# Side-chain replacements in a minibinder against a DUF2249 protein

The target was a DUF2249 domain-containing protein from Betaproteobacteria.

Target sequence: MTACDAYLTMDVRQIAPPDRHSMIFAAFKLLGPDEIMELISDHDPQPLKAQFQFELPGQFSWVYLEQGPATWRVAINRLKTGHGSGGCCGGCGGGA

Starting binder sequence: SMRRMRRKARIIAELVRIVTSPVRRGQRSPAIIAFTRQLLRHAERNPFVSPRDKRRLREILAAA

Predicted complex (target, then binder):
């Protein structure tokens, strides 16, 4: 088993649903460029991936480290783009 | 860099408030405790994180 060198690891199944968004996204904000956050779940965290795609397009990568059946592990990498200075959302080509 | 460390310190302060909320409600799940331990490790490496925030994280872990 190849473990990623994660800056943070979170087991999302043990986080109550109302707290998941705030904790996970704040943890992602704590990452510096190219730092990785590992998520652990008992199912495919597709809804969370969709939230990242909607809120942070182009600012993260999503890589499955383990795809079940009992344990799902995902590495979320904060990309070293020009976040904050040139900010990119899906419709902003090189601008805010 | 110093700017990145200051930014991280502000986010750590936000996370302290977040983890304190579930703990105050008596919800001390293993995930919250494991995350708090990791957060403390990073907070201890950051000179811009306040002693108060570090103390709050330590208190959560000591009560677990």
């Amino acid at each position: 088993m190849t473990a990623c060198d994660a800056y943070l690891t979170m087991d999302v199944r043990q986080i109550a649903p109302p707290d998941r968004h705030s904790m996970i996204f704040a943890a992602f904000k704590l990452l510096g460029p190219d730092e990785i956050m590992e998520l652990i779940s008992d199912h495919d965290p597709q809804p969370l991936k969709a939230q990242f795609q909607f809120e942070l397009p182009g600012q993260f990568s999503w890589v499955y480290l383990e795809q079940g059946p009992a344990t799902w592990r995902v590495a979320i990498n904060r990309l070293k783009t020009g976040h904050g200075s040139g900010g990119c959302c899906g419709g902003c080509g090189g601008g805010a | 860099s110093m700017r990145r460390m200051r930014r991280k310190a502000r986010i750590i302060a936000e996370l302290v408030r977040i983890v304190t909320s579930p703990v105050r409600r008596g919800q001390r799940s293993p995930a919250i405790i494991a995350f708090t331990r990791q957060l403390l490790r990073h907070a201890e490496r950051n000179p811009f994180v306040s002693p108060r925030d570090k103390r709050r994280l330590r208190e959560i872990l000591a009560a677990a």

All structures and binding outcomes described here were computed, and none was measured.

## Polar contacts with target Lys29 and Tyr7

The first design changed glutamate 14 to tyrosine in the binder's first helix, where the glutamate had formed a salt bridge with target Lys29. The variant showed greatly reduced predicted binding, so the starting sequence remained the parent, the best design so far and the basis for the next. Tyr14 lay against target Ser22 and Ala26, the pose shifted, and binder Lys8 lost its bonds to target Tyr7 and Glu35. Trading a charge for a bulky ring probably disturbed both polar sites.

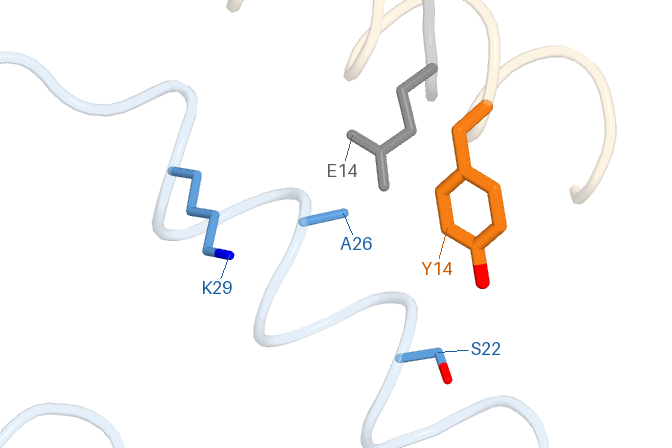
Glutamate 14 to tyrosine near target Ser22, Ala26 and Lys29, with the old side chain gray, the new one orange and target residues blue. Here and below, any dashes link polar atoms that lie close in one sampled model; a bond that most other predictions lack is treated as absent in the text.

In the second helix, histidine 42 to asparagine replaced a ring that rested against target Tyr7 and hydrogen-bonded to its backbone and side chain. As a result, predicted affinity fell sharply. The variant could not be placed on the target with confidence, so its contacts were unknown. Asparagine may have been too short to reproduce the histidine's bonds.

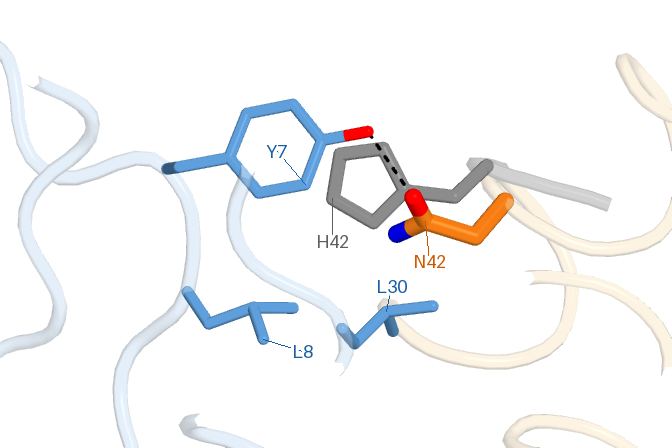
Histidine 42 to asparagine, with target Tyr7, Leu8 and Leu30.

## The first helix along target Leu30

Isoleucine 11 to alanine trimmed a binder side chain that touched target Lys29 and Leu30. Modelled binding was stronger, and this design became the parent. Ala11 reached the same residues, while binder Glu14 gained contact with target Ala26 and binder Gln38 lost contact with target Leu8. A methyl group probably let the binder sit more comfortably against the target helix.

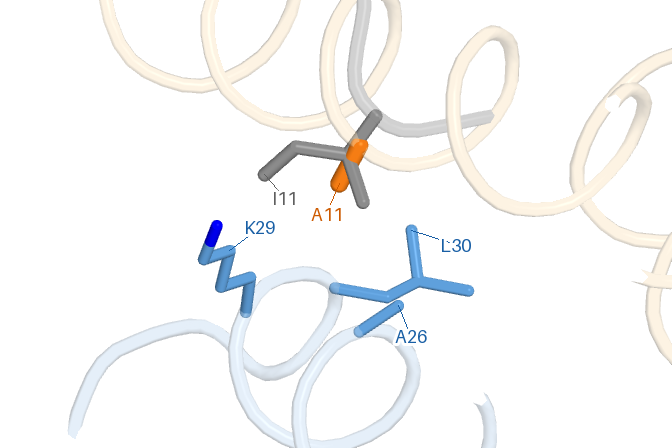
Isoleucine 11 to alanine, with target Ala26, Lys29 and Leu30.

One turn along, leucine 15 to isoleucine reshaped a side chain nestled against target Ala26, Ala27 and Leu30. This variant was predicted to bind far more weakly. Ile15 kept only Ala26, although binder Val19 now met target Met23. Isoleucine branches closer to the backbone than leucine and apparently could not fill the same space.

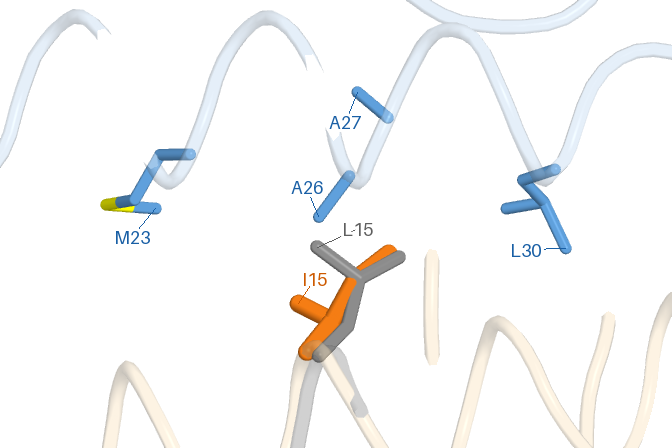
Leucine 15 to isoleucine, with target Met23, Ala26, Ala27 and Leu30.

Alanine 11 to tyrosine put a ring where the binder's methyl group had met target Lys29 and Leu30. Computed affinity dropped steeply. Tyr11 touched only Lys29, binder Glu14 lost its salt bridge to that lysine, and binder Ile32 parted from target Met23. The site seemed too tight for a large residue.

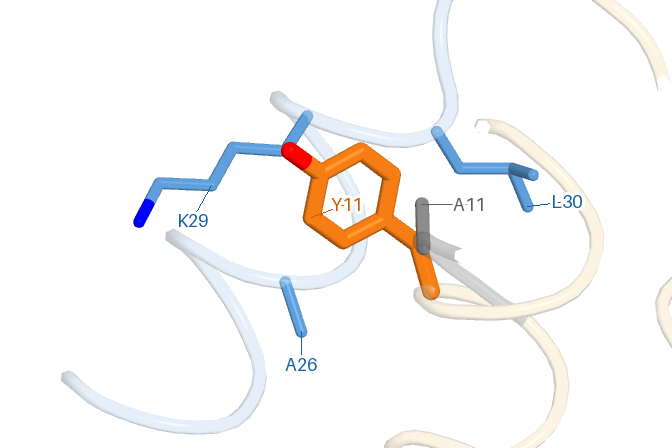
Alanine 11 to tyrosine, with target Ala26, Lys29 and Leu30.

Lysine 8 to glutamine neutralized a binder residue that hydrogen-bonded to target Tyr7, lay along Leu30 and formed a salt bridge with Glu35. Binding afterward was expected to be much weaker. Gln8 still touched target Leu30 and bonded to its backbone, but engaged neither Tyr7 nor Glu35. Lysine's charge and reach probably both mattered.

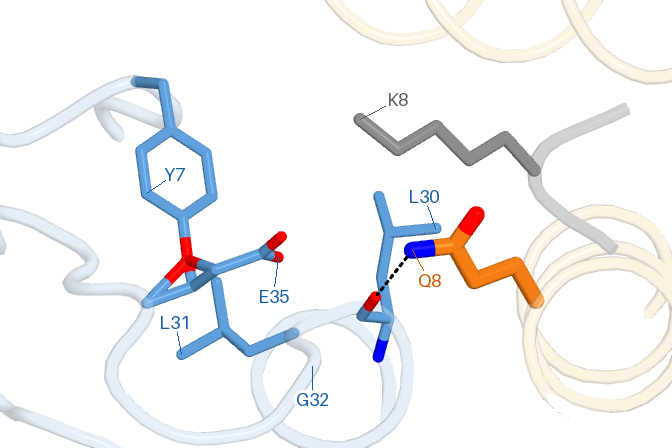
Lysine 8 to glutamine, with target Tyr7, Leu30 and Glu35.

## Both helices across the target face

Phenylalanine 35 to proline, in the binder's second helix, replaced a ring that contacted target Leu8, Met10 and Met23. The variant showed far poorer predicted binding. Pro35 only grazed target Leu8, Thr9 and Met10, and new contacts from binder Gln38 to Leu8 and Thr9 did not compensate. Lost hydrophobic packing was a likely cause, and proline may also have distorted the helix.

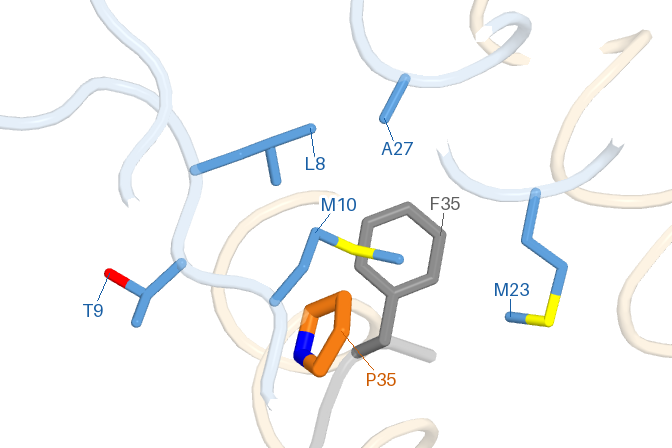
Phenylalanine 35 to proline, with target Leu8, Thr9, Met10 and Met23.

Near the start of the first helix, arginine 4 to leucine changed a residue that leaned on Pro33 in a target loop. Predicted affinity increased, and the replacement joined Ala11 in the parent. Leu4 touched both target Gly32 and Pro33. This uncharged patch probably suited a compact hydrophobic group better than a flexible, charged one.

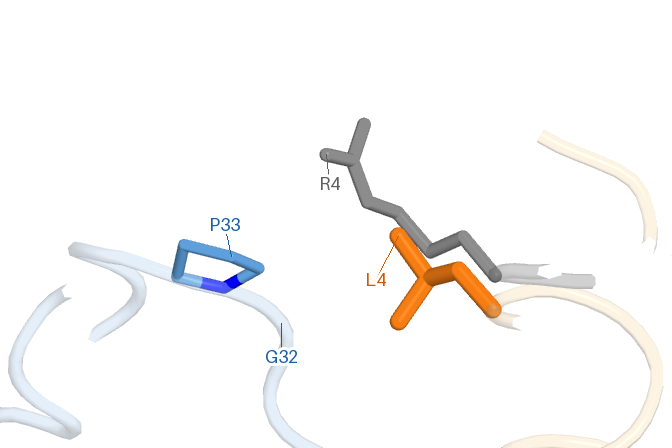
Arginine 4 to leucine, with target Gly32 and Pro33.

Farther along that helix, isoleucine 18 to leucine altered a contact with target Ser22 and Met23. Modelled binding was about the same, and the parent kept isoleucine. Leu18 met the same pair, while binder Ala31 gained a backbone hydrogen bond to target Gln14 and binder Phe35 reached target Leu8. The site appeared to accept either shape.

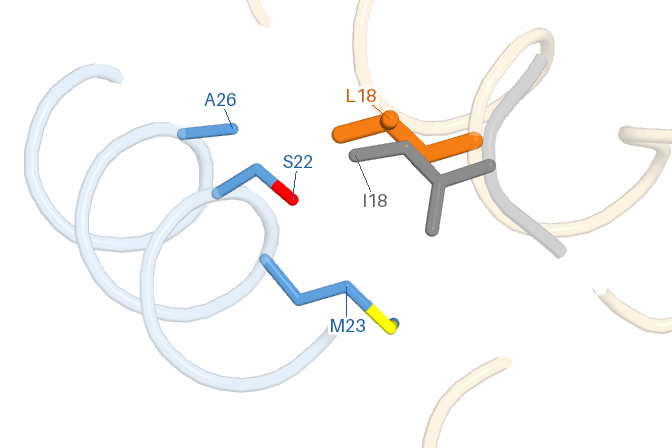
Isoleucine 18 to leucine, with target Ser22, Met23 and Ala26.

Alanine 11 to aspartate brought a negative charge to the binder's contact with target Lys29 and Leu30. The variant showed severely reduced binding in the prediction. Asp11 kept both contacts and added a salt bridge to Lys29, but binder Glu14 lost target Ala26 and binder Ile32 lost target Ile15. Stripping water from a carboxylate beside a leucine may have cost more than the bridge returned.

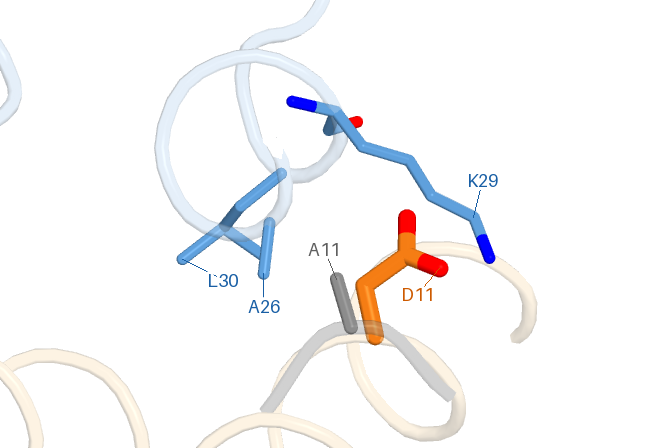
Alanine 11 to aspartate, with target Ala26, Lys29 and Leu30.

Histidine 42 to tyrosine enlarged the binder ring that hydrogen-bonded to target Tyr7. As a result, computed affinity decreased greatly. Tyr42 lay against target Leu30 instead, binder Lys8 lost its bonds to target Tyr7 and Glu35, and binder Leu4 left target Pro33. Together with the asparagine result, this suggested that the site depended on histidine's particular size and bonding geometry.

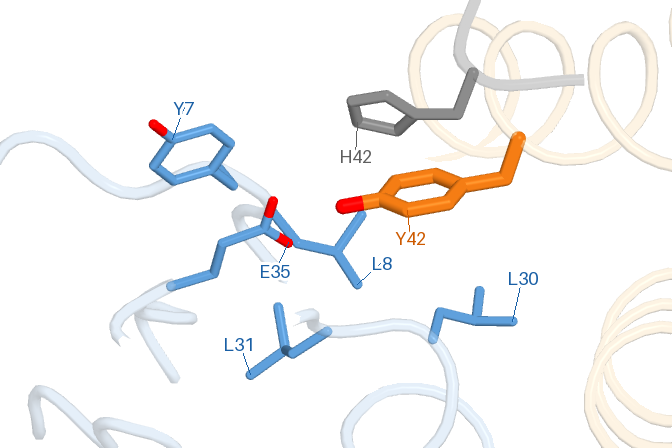
Histidine 42 to tyrosine, with target Tyr7, Leu30 and Glu35.

## Around target Asp19, Met23 and Thr9

Proline 22 to leucine changed a residue late in the binder's first helix that had no consistent contact with the target. Predicted binding was stronger, and the parent now carried Leu22 alongside Leu4 and Ala11. The leucine settled against target Asp19 and Met23, and the salt bridge to Asp19 passed from binder Arg24 to Arg25. Added packing, a more regular helix or both could explain the gain.

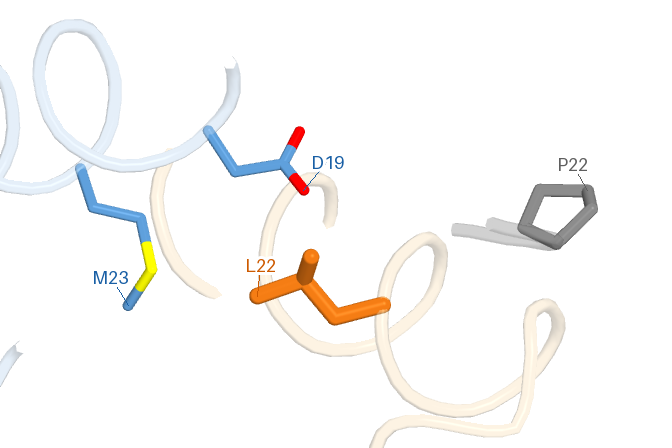
Proline 22 to leucine, with target Asp19 and Met23 and the old binder laid onto the new pose.

Valine 19 to methionine lengthened a first-helix side chain that only brushed target Met23. The variant showed essentially unchanged predicted binding and was not kept. Met19 made similarly faint contact, suggesting that this position lay at the rim of the interface.

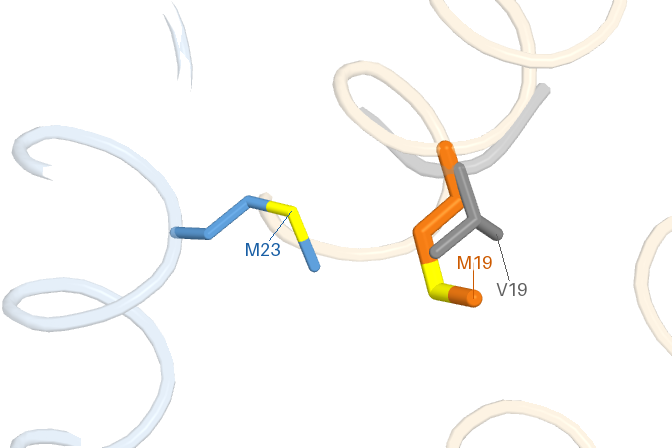
Valine 19 to methionine, with target Met23.

In the second helix, glutamine 38 to tyrosine replaced a residue that touched target Thr9 and hydrogen-bonded to its backbone. Modelled affinity fell by a wide margin. Tyr38 met target Leu8 instead, and despite added packing elsewhere, binder Lys8 lost target Tyr7 and Glu35 while binder Leu4 lost target Pro33. The ring probably could not mimic the amide's bond to the target strand and disturbed the fit nearby.

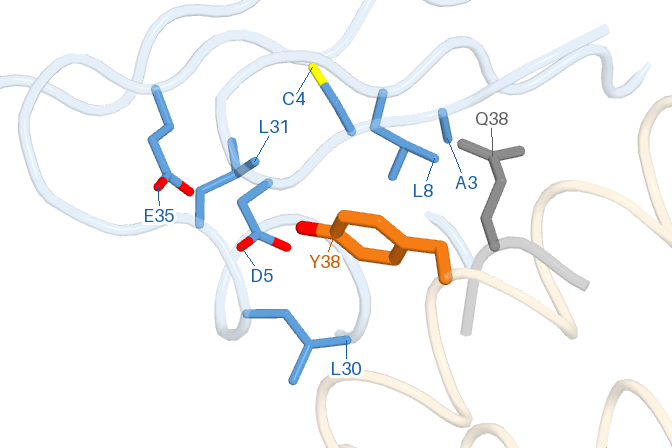
Glutamine 38 to tyrosine, with target residues including Leu8, Leu30 and Glu35.

Valine 19 to leucine returned to the binder's glancing contact with target Met23. Computed binding was about the same, so valine stayed. Like methionine, leucine merely skimmed that target residue, and its extra bulk apparently found nothing to fill.

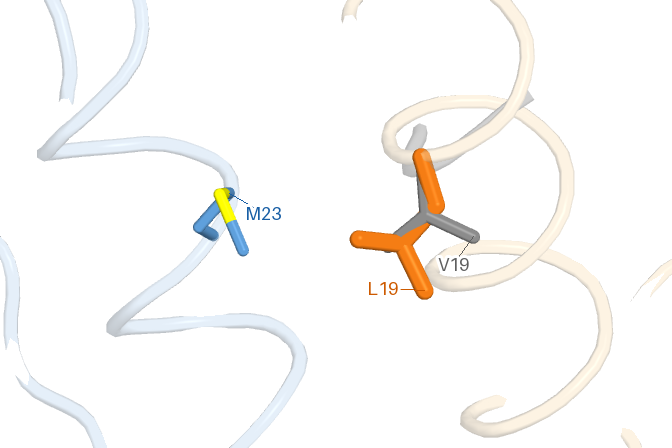
Valine 19 to leucine, with target Met23.

In the loop between the binder's helices, glutamine 27 to valine replaced a residue in marginal contact with target Ala16 and Asp19. The variant showed little change in predicted binding and was not carried forward. Val27 only grazed target Gln14, so neither side chain seemed to contribute much.

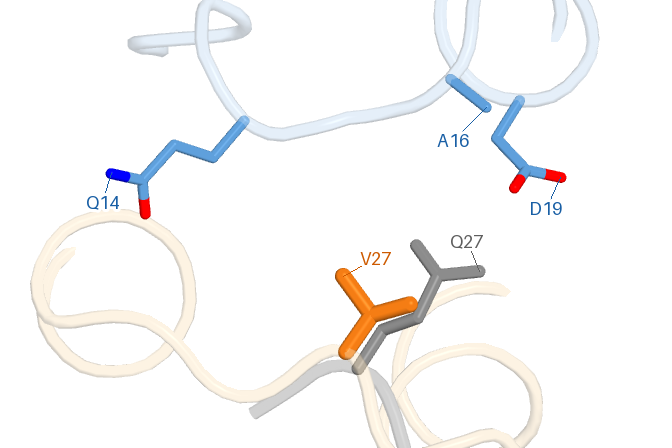
Glutamine 27 to valine, with target Gln14, Ala16 and Asp19.

## The middle of the first helix

Leucine 15 to glutamine put a polar group where the binder had contacted target Ala26, Ala27 and Leu30. Predicted affinity decreased, and leucine stayed. Gln15 hydrogen-bonded to the backbone of target Met23 but, like isoleucine, kept only Ala26 of the earlier partners. The new bond probably did not repay the lost hydrophobic fit.

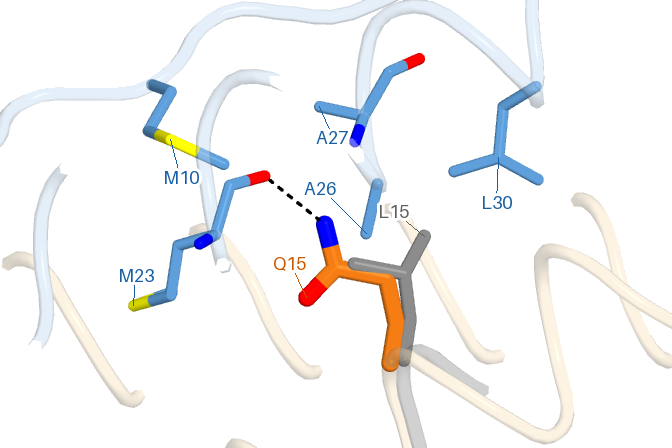
Leucine 15 to glutamine, with target Met23, Ala26, Ala27 and Leu30.

Alanine 11 to aspartate, at the contact with target Lys29 and Leu30, was repeated in the parent carrying Leu22. Binding was predicted to be weaker, and alanine stayed. Asp11 touched both residues, this time without a salt bridge, which again suggested that the snug site disfavored a charge.

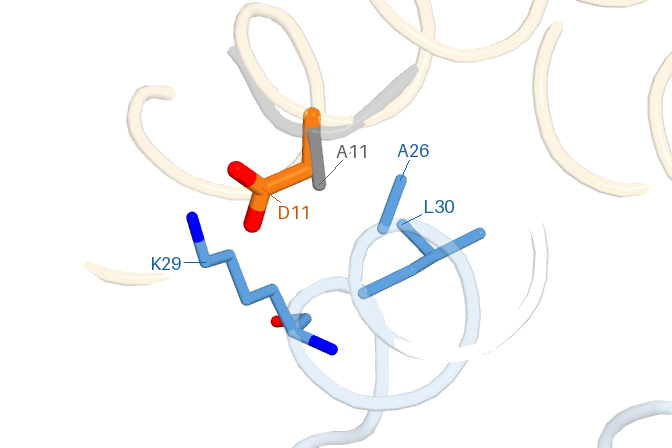
Alanine 11 to aspartate, beside target Ala26, Lys29 and Leu30.

## The interface as a whole

The best design combined arginine 4 to leucine, isoleucine 11 to alanine and proline 22 to leucine. It was predicted to bind far better than the starting sequence, with a confidently modelled interface.

Final binder sequence: SMRLMRRKARAIAELVRIVTSLVRRGQRSPAIIAFTRQLLRHAERNPFVSPRDKRRLREILAAA

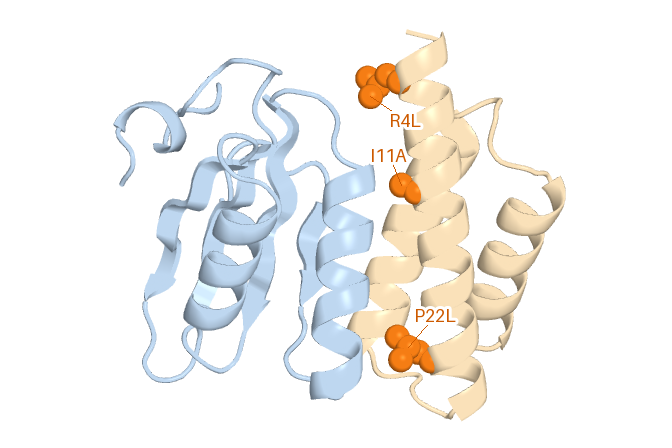
The final complex, with the target pale blue, the binder pale orange and the side chains that differ from the start as orange spheres.

The predictions favored a binder with well-fitted nonpolar side chains along the target helix: a small alanine at position 11 against target Lys29 and Leu30, leucine at 15 against Ala26, Ala27 and Leu30, and phenylalanine at 35 spanning Met23 and the strand residue Met10. Leucines at binder positions 4 and 22 extended this surface to target Pro33 at one end and Asp19 and Met23 at the other.

They also favored keeping specific polar pairs: binder Lys8 with target Tyr7 and Glu35, binder Glu14 with target Lys29, binder Gln38 with the backbone of target Thr9, and binder His42 with target Tyr7. Binder positions 18, 19 and 27 tolerated the replacements tried without clear benefit.

The predictions disfavored tyrosine at binder positions 11, 14, 38 and 42, aspartate at 11, isoleucine or glutamine at 15, proline at 35, and neutral amides at 8 and 42. In the nonpolar center, a side chain that fitted was favored over one that added a salt bridge or hydrogen bond.